Nanobody design against a TPM domain-containing protein

The target was a TPM domain-containing protein from Betaproteobacteria: MLQLWIRWLRHRWADDAVRQLPSGLSDRLAAHVRRGERTHSGEIRVSIESALPGSYLLQSAGMKTLVRQRAVDEFSRLRVWDTEYNNGVLIYLCLAERAIELVADRGIQHKVDDTYWAELIGTLGESLQAGRWETGLCTAIDAVSQTLQTHFPLASGQHNPNELSDTPSIR

The starting nanobody, numbered sequentially along its chain, was: QVQLQESGGGLVQAGGSLRLSCAASGSTISKLQMGWYRQAPGKQREFVAISFGSRQHYAGSVKGRFTISRDNAKNTVYLQMNSLEPEDTAVYYCNVIVLGENYWGQGTQVTVSA

Here is the predicted structure of the unmutated complex.
Amino acid sequence: MLQLWIRWLRHRWADDAVRQLPSGLSDRLAAHVRRGERTHSGEIRVSIESALPGSYLLQSAGMKTLVRQRAVDEFSRLRVWDTEYNNGVLIYLCLAERAIELVADRGIQHKVDDTYWAELIGTLGESLQAGRWETGLCTAIDAVSQTLQTHFPLASGQHNPNELSDTPSIR
Amino acid sequence: QVQLQESGGGLVQAGGSLRLSCAASGSTISKLQMGWYRQAPGKQREFVAISFGSRQHYAGSVKGRFTISRDNAKNTVYLQMNSLEPEDTAVYYCNVIVLGENYWGQGTQVTVSA
């Protein structure tokens, strides 16, 4: 009960935290993702939220579980699953929890070891804590792009077959 | 503008060793994922190894024989190749993606004789 009340207050105070993000970040991240897509057949999406929806906060599960659940739900909502080779990747940030999640579809998840995503998230987290939002996110996108290039390269003259929006979801 | 320059290739007998170097300029590599790829004559370029933070990932055909490392002070990434086989003969390329742009070096030839 007290834990639920504390999480509600934290999310209410973080309600507009995304307004503190650098101006133009969304457009620059979209361009960054699009440039990387010239090298691989996968999809990379970014989703940044100030806070979890209230419906998640009513659940009794631990906050780590709820943030992960939200990231998986965002993966579905943004249709990151909609790729020919199941090679979509979502980078999700919940600012209220200072949490980062990465959701990789099963086609790419099986191509890397158990700790790869954790170290990528850790590196991104260090950049965000230092206030380097754009640099951190761009570096994470570049690393995922290179990993996708490794396992799902495009042949010379081919285009990425995925036509999904590259624009980050920022709410 | 990132530039990558490979070196250290050459002719070596099967079972031998070589160490490739990739010197980078125009960007600091310490926070970047750096990769090695190779292209044998008449074949598509293939993945060899990548390094990111404290992690390394290798192609199955080279795992246990090749080691990727880096020297951030020299802005250089290395590929130590041991127990070389004739099938390792290829041009080896260094690669990085920075700000969404894909950069490749000119390549260094590695030839492994039987």

All structures and changes in binding described here were computed, and none was confirmed by measurement.

The first candidate changed the binder's arginine 55 to leucine in CDR2 and isoleucine 97 to threonine in CDR3. Arg55 had rested against target Glu119, and Ile97 against Asp142, Ser145 and Gln146. The pair seemed to diminish predicted affinity sharply, and the starting design remained the parent. No reliable binding arrangement emerged. Losing a positive charge beside an acid, or hydrophobic bulk against a helix, could each have contributed.

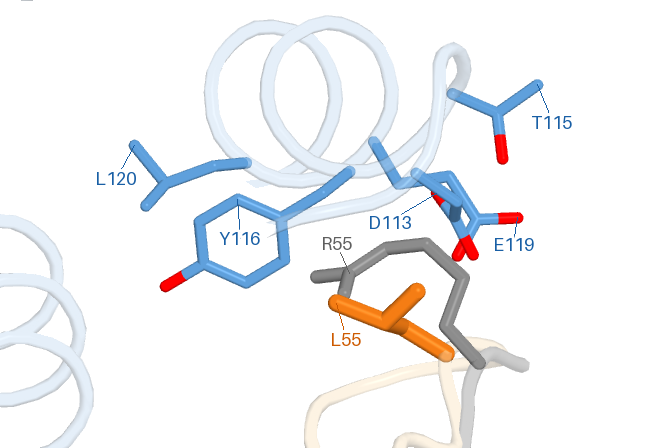
Arginine 55 to leucine, overlaid on the parent's pose near target Tyr116 and Glu119, with the old side chain gray, the new one orange and target residues blue. Throughout, dashed lines are the polar contacts of just the one model drawn; some don't hold up in repeat predictions, and the text doesn't count them.

The next candidate combined lysine 31 to arginine with glutamine 33 to arginine, both in CDR1. Lys31 had only grazed target Thr139, whereas Gln33 had hydrogen-bonded to Tyr116, Gln146, Thr147 and the Ala143 backbone. With both introduced, binding was predicted to weaken greatly. The binder could not be placed reliably. Arginine may have been too long for the enclosed site at 33, though neither replacement was tested alone.

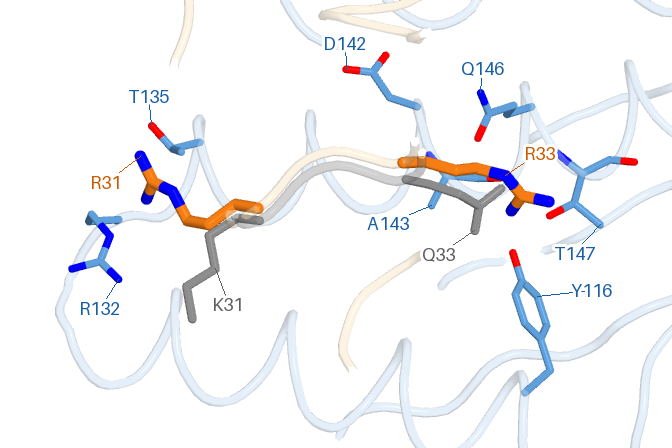
Lysine 31 to arginine and glutamine 33 to arginine, overlaid on the parent's pose near target Arg132, Tyr116 and Gln146.

Glutamine 33 to glutamate was then paired with asparagine 95 to aspartate in CDR3. Both amides had hydrogen-bonded to target Gln146, with Asn95 also reaching Gln149. In the prediction, this variant engaged the target far less strongly than the parent did, and its position was uncertain. The replacements preserved shape but traded hydrogen-bond donors for negative charges, which were probably costly to bury together.

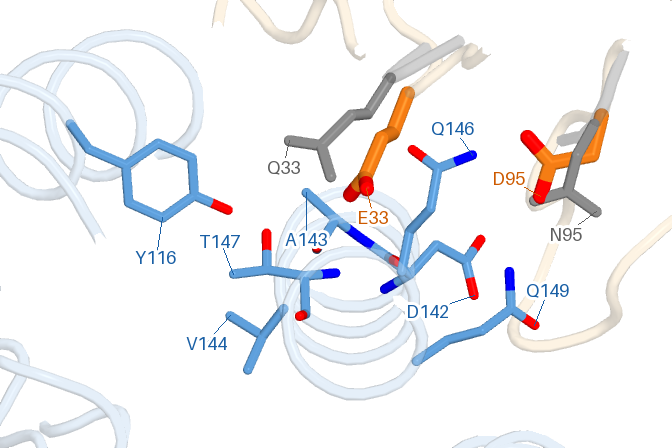
Glutamine 33 to glutamate and asparagine 95 to aspartate, overlaid on the parent's pose near target Tyr116, Gln146 and Gln149.

Another candidate joined arginine 55 to leucine with isoleucine 97 to aspartate, altering the contacts with target Glu119 and with Asp142, Ser145 and Gln146, respectively. The modelled complex was much less stable, with no dependable pose. An aspartate facing target Asp142 might have been repelled, but the leucine was common to both candidates that changed position 97 and could equally have been responsible.

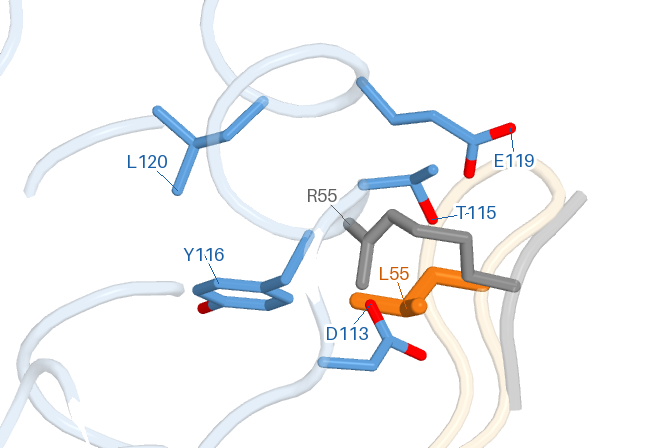
Arginine 55 to leucine, overlaid on the parent's pose near target Asp113, Tyr116 and Glu119.

Lysine 31 to aspartate, on its own, reversed the charge of a CDR1 residue that had just brushed target Thr139. There was reason to expect much weaker binding. No convincing complex formed in the model. So light a contact hardly explained the loss, although the new acid may have been unwelcome near target Glu126.

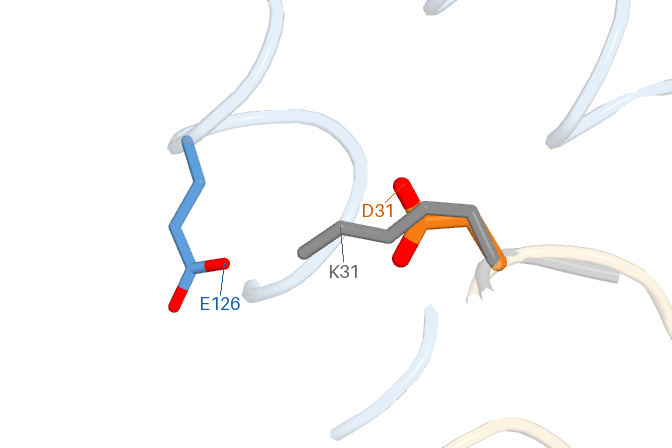
Lysine 31 to aspartate, overlaid on the parent's pose near target Glu126.

Glycine 35 to serine added a small side chain at the end of the binder's CDR1, where there had been only a marginal contact with target Gln146. The replacement seemed to diminish predicted affinity, and the pose became uncertain. Possibly there was little spare room beneath Gln146, which the binder's Gln33 and Asn95 already held closely.

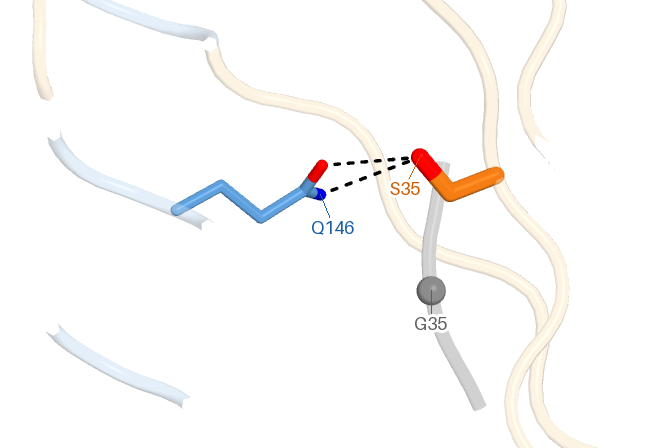
Glycine 35 to serine, beside target Gln146.

In CDR3, asparagine 102 to phenylalanine replaced a residue that had leaned on target Thr39 and hydrogen-bonded to Gln149. With the ring introduced, binding was predicted to weaken severely. No trustworthy arrangement was found. Phenylalanine could not have supplied that side-chain hydrogen bond, and may also have been too bulky between the two target helices.

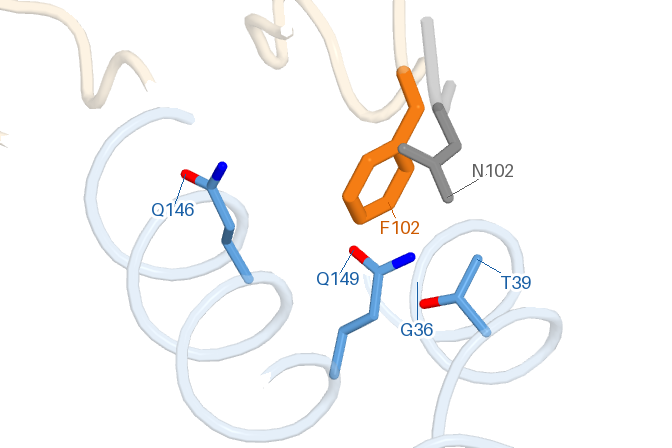
Asparagine 102 to phenylalanine, near target Thr39, Gln146 and Gln149.

Glycine 35 to arginine put a long, charged side chain at the binder position that skimmed target Gln146. This variant was predicted to engage the target far less strongly than the parent did. It too lacked a settled pose. That arginine cost more than serine was consistent with a cramped site best left without a side chain.

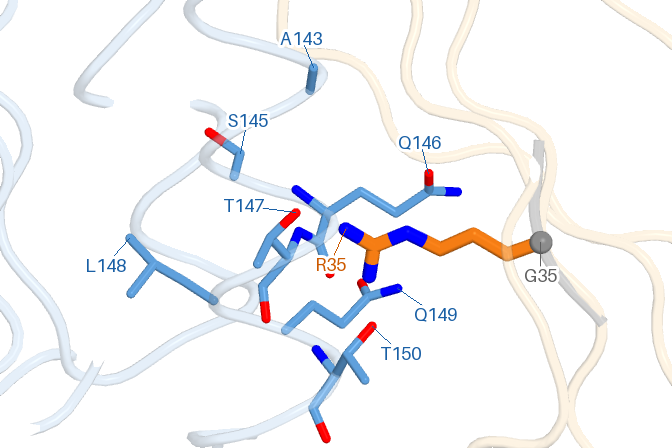
Glycine 35 to arginine, overlaid on the parent's pose near target Gln146, Thr147 and Thr150.

Leucine 99 to asparagine altered the tip of CDR3, where the leucine had lain against target His32 while its backbone hydrogen-bonded to Arg35 and Asp142. Following this replacement, the modelled complex was more stable, and the candidate became the parent. Asn99 kept both backbone bonds but lost the His32 contact in this model, while the binder's Phe52 gained one with target Leu124. Asparagine may have suited the turn, or its charged surroundings, better than leucine.

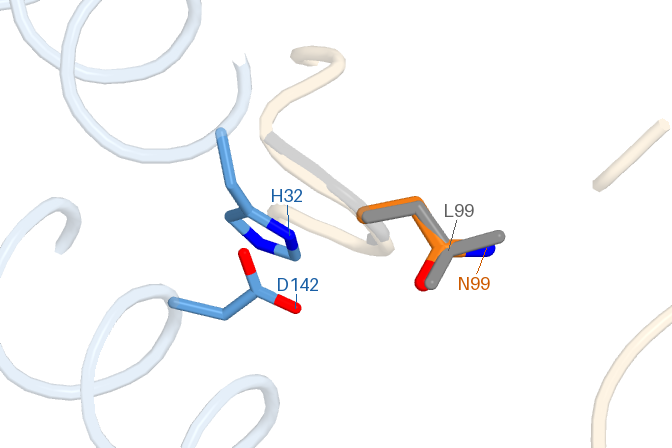
Leucine 99 to asparagine, near target His32 and Asp142.

On that background, glutamine 33 to alanine came with glutamine 56 to serine in CDR2. Gln33 had bonded to target Tyr116, Ala143, Gln146 and Thr147, while Gln56 had no lasting target contact. There was reason to expect stronger binding, and both replacements were carried forward. Ala33 retained the backbone bond and packing with Gln146, and Ser56 stayed clear of the target. The binder's Ile50 now met Gln146 and Thr150, and its Lys31 met Thr123, although Phe52 lost Leu124. A smaller residue at 33 may have let the surfaces settle together, but the serine's share could not be separated.

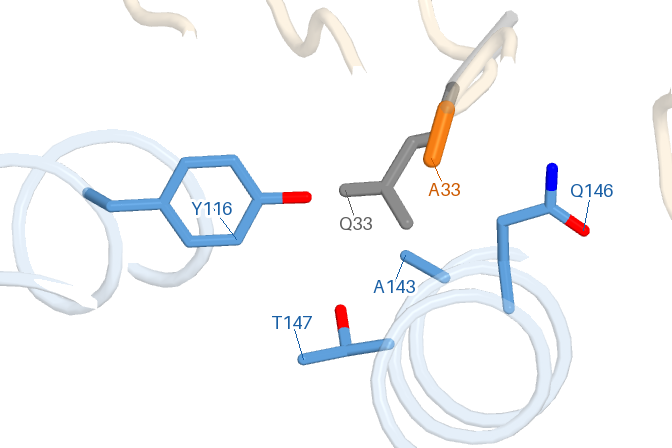
Glutamine 33 to alanine, near target Tyr116, Ala143, Gln146 and Thr147.

Asparagine 102 to aspartate next changed the charge, but hardly the shape, of the CDR3 residue touching target Thr39 and bonding to Gln149. It seemed to diminish predicted affinity drastically, leaving no credible pose. Taken with the phenylalanine result, this suggested that the site needed a small neutral amide, perhaps as a hydrogen-bond donor to Gln149.

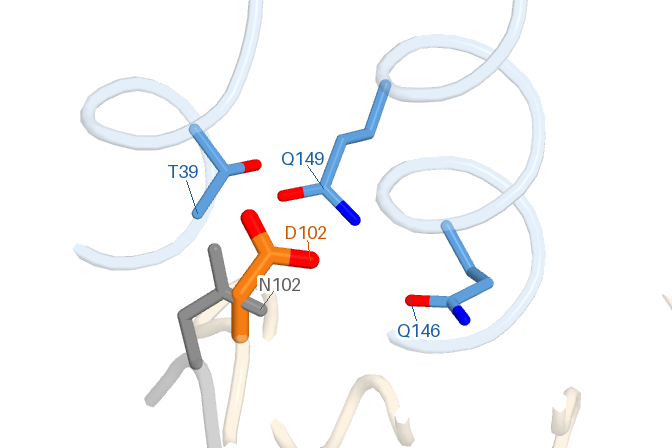
Asparagine 102 to aspartate, overlaid on the parent's pose near target Thr39, Gln146 and Gln149.

Phenylalanine 52 to leucine trimmed a CDR2 side chain that by then spanned target Tyr116, Glu119, Leu120, Thr123 and Ala143. With leucine introduced, binding was predicted to improve, and this became the parent. Leu52 kept only Tyr116, Glu119 and Leu120, while the binder's Ile50 also reached Tyr116. Its Ser54 lost hydrogen bonds to Glu119, and its His57 stopped packing against His151. The smaller hydrophobe probably fitted the helix surface more comfortably, despite touching less of it.

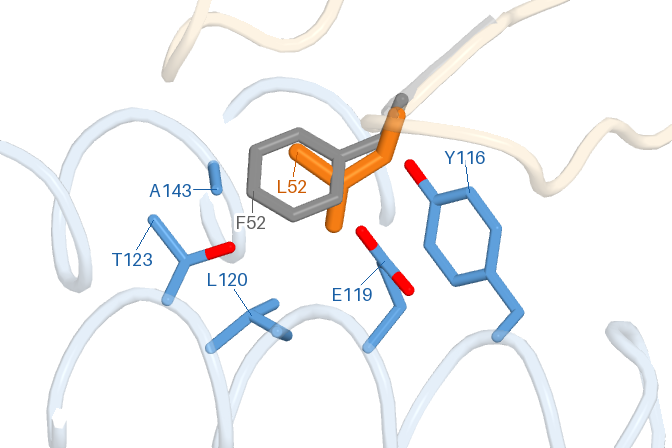
Phenylalanine 52 to leucine, near target Tyr116, Glu119, Leu120, Thr123 and Ala143.

Leucine 32 to tyrosine enlarged a CDR1 residue that had scarcely reached target Thr139. The variant was computed to engage the target much less strongly than the parent did. Tyr32 nevertheless packed against both Thr139 and Asp142, so the contacts did not explain the result. The ring might have disturbed the loop, or crowded the aspartate on which the CDR3 backbone relied.

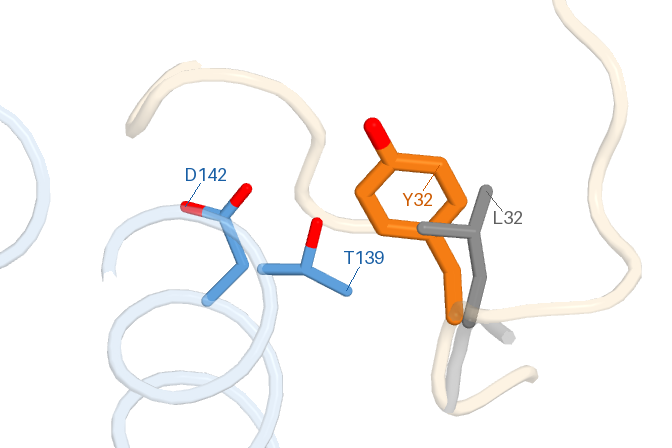
Leucine 32 to tyrosine, near target Thr139 and Asp142.

Arginine 55 to histidine shortened the CDR2 residue that now lay along target Thr115, Tyr116 and Glu119. The modelled complex was less stable afterwards. His55 hydrogen-bonded to Glu119 and kept Thr115, but lost Tyr116. The binder's Tyr37 and Ile97 gained hydrogen bonds to Thr150 and Gln146, respectively, while Ile50 left Thr150 and His57 lost a bond to His151. Arginine's reach and positive charge probably suited this acidic patch better.

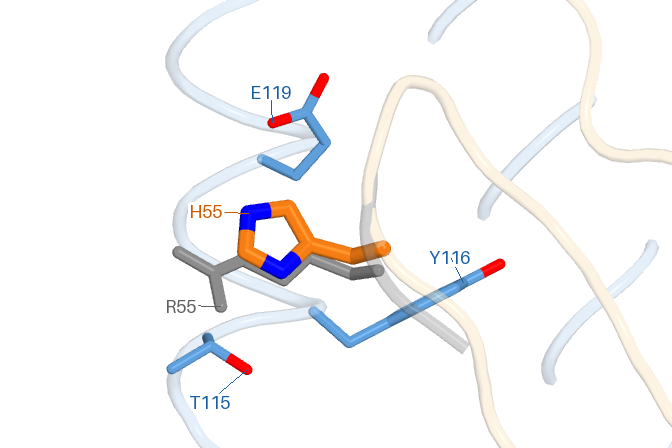
Arginine 55 to histidine, near target Thr115, Tyr116 and Glu119.

Valine 96 to proline and asparagine 99 to glutamine were introduced together in CDR3. Val96 had been at the fringe of target Gln146, while Asn99 in this parent touched His32 and made backbone bonds to Arg35 and Asp142. There was reason to expect far weaker binding, and no pose could be trusted. Proline, lacking a backbone NH, may have distorted the strand between the binder's Asn95 and Ile97, though the glutamine could also have contributed.

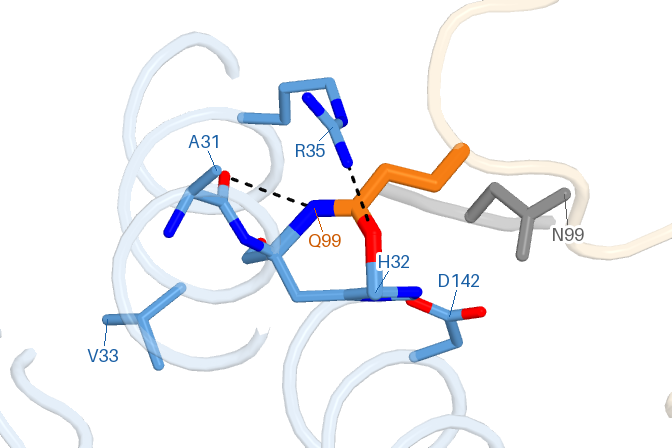
Asparagine 99 to glutamine, near target His32, Arg35 and Asp142.

Serine 56 to glycine removed a CDR2 side chain that had made no persistent contact with the target. It seemed to diminish predicted affinity. Gly56 made none either, but the binder's Arg55 slipped off Tyr116 and Glu119, and Ile50 off Thr150. New contacts from its Tyr37 to Thr150, Ser54 to Glu119 and His57 to Tyr116 apparently did not compensate. Glycine may have loosened the loop that positioned Arg55.

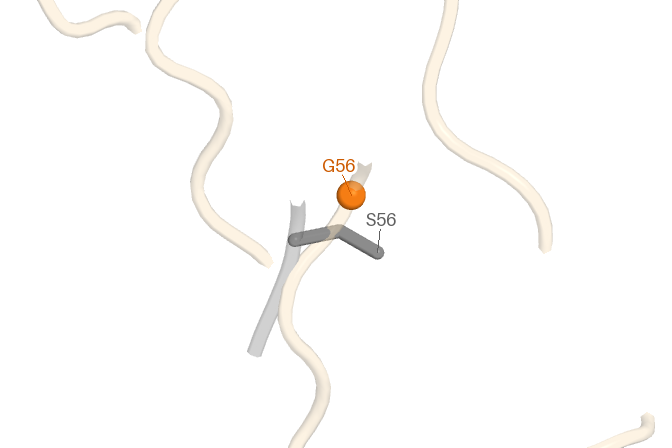
Serine 56 to glycine, with no target residue close enough to be drawn.

Lysine 31 to glycine was combined with isoleucine 50 to alanine in CDR2. Lys31 had by now come to rest on target Thr123 and bond to Ser127, though close to the like charge of Arg132, and Ile50 touched Tyr116, Gln146 and Thr150. With both introduced, binding was predicted to weaken greatly. Gly31 only grazed Thr123 and Thr139, and Ala33's new neighbour Ala50 only grazed Gln146. The binder's His57 also lost Val112 and His151, while Tyr37 gained a bond to Thr150. Lost packing probably outweighed any relief of repulsion, though the two effects of truncation could not be separated.

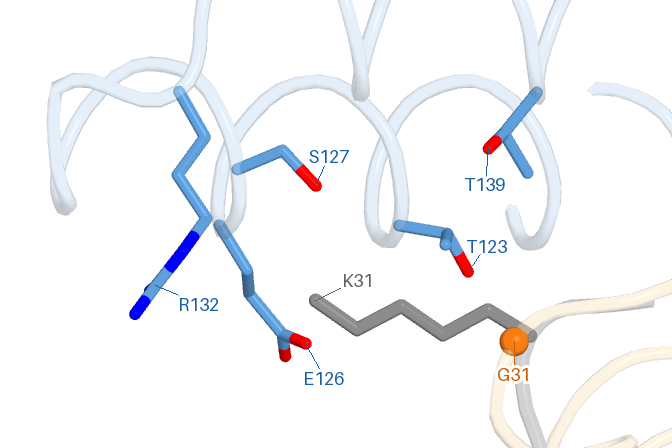
Lysine 31 to glycine, near target Thr123, Ser127, Arg132 and Thr139.

The best design overall carried glutamine 33 to alanine, phenylalanine 52 to leucine, glutamine 56 to serine and leucine 99 to asparagine. It was predicted to bind far better than the starting nanobody, with a confidently modelled interface.

Its sequence was: QVQLQESGGGLVQAGGSLRLSCAASGSTISKLAMGWYRQAPGKQREFVAISLGSRSHYAGSVKGRFTISRDNAKNTVYLQMNSLEPEDTAVYYCNVIVNGENYWGQGTQVTVSA

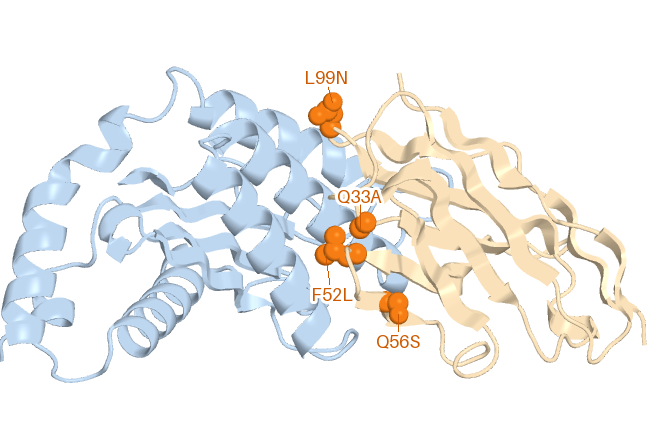
The whole final complex, with the target pale blue, the binder pale orange and the side chains that differ from the start as orange spheres.

The predictions favored a close, uncrowded fit around target Gln146, with the binder's Ala33, Ile50, Asn95 and Ile97 surrounding it and glycine at 35. Nearby, target Gln149 took hydrogen bonds from the binder's Tyr37, Asn95 and Asn102, and Thr150 supported Phe47 and Ile50. At the CDR3 tip, asparagine was preferred to leucine at 99, where its backbone and that of Gly100 bonded to target His32, Arg35 and Asp142. Along target Thr115 to Leu120, the preference was for a medium hydrophobe at binder position 52 and a long cation at 55, backed by serine rather than glycine at 56. The binder's His57 and Lys31 held the edges, at target His151 and Ser127.

The predictions disfavored acids at binder positions 31 and 102, aromatic rings at 32 and 102, and either side chain tried at 35. Acids at 33, 95 and 97, arginine at 33, proline at 96 and alanine at 50 were suspect only as members of pairs. Throughout, side chains of suitable size and charge appeared to matter more than additional contacts or hydrogen bonds.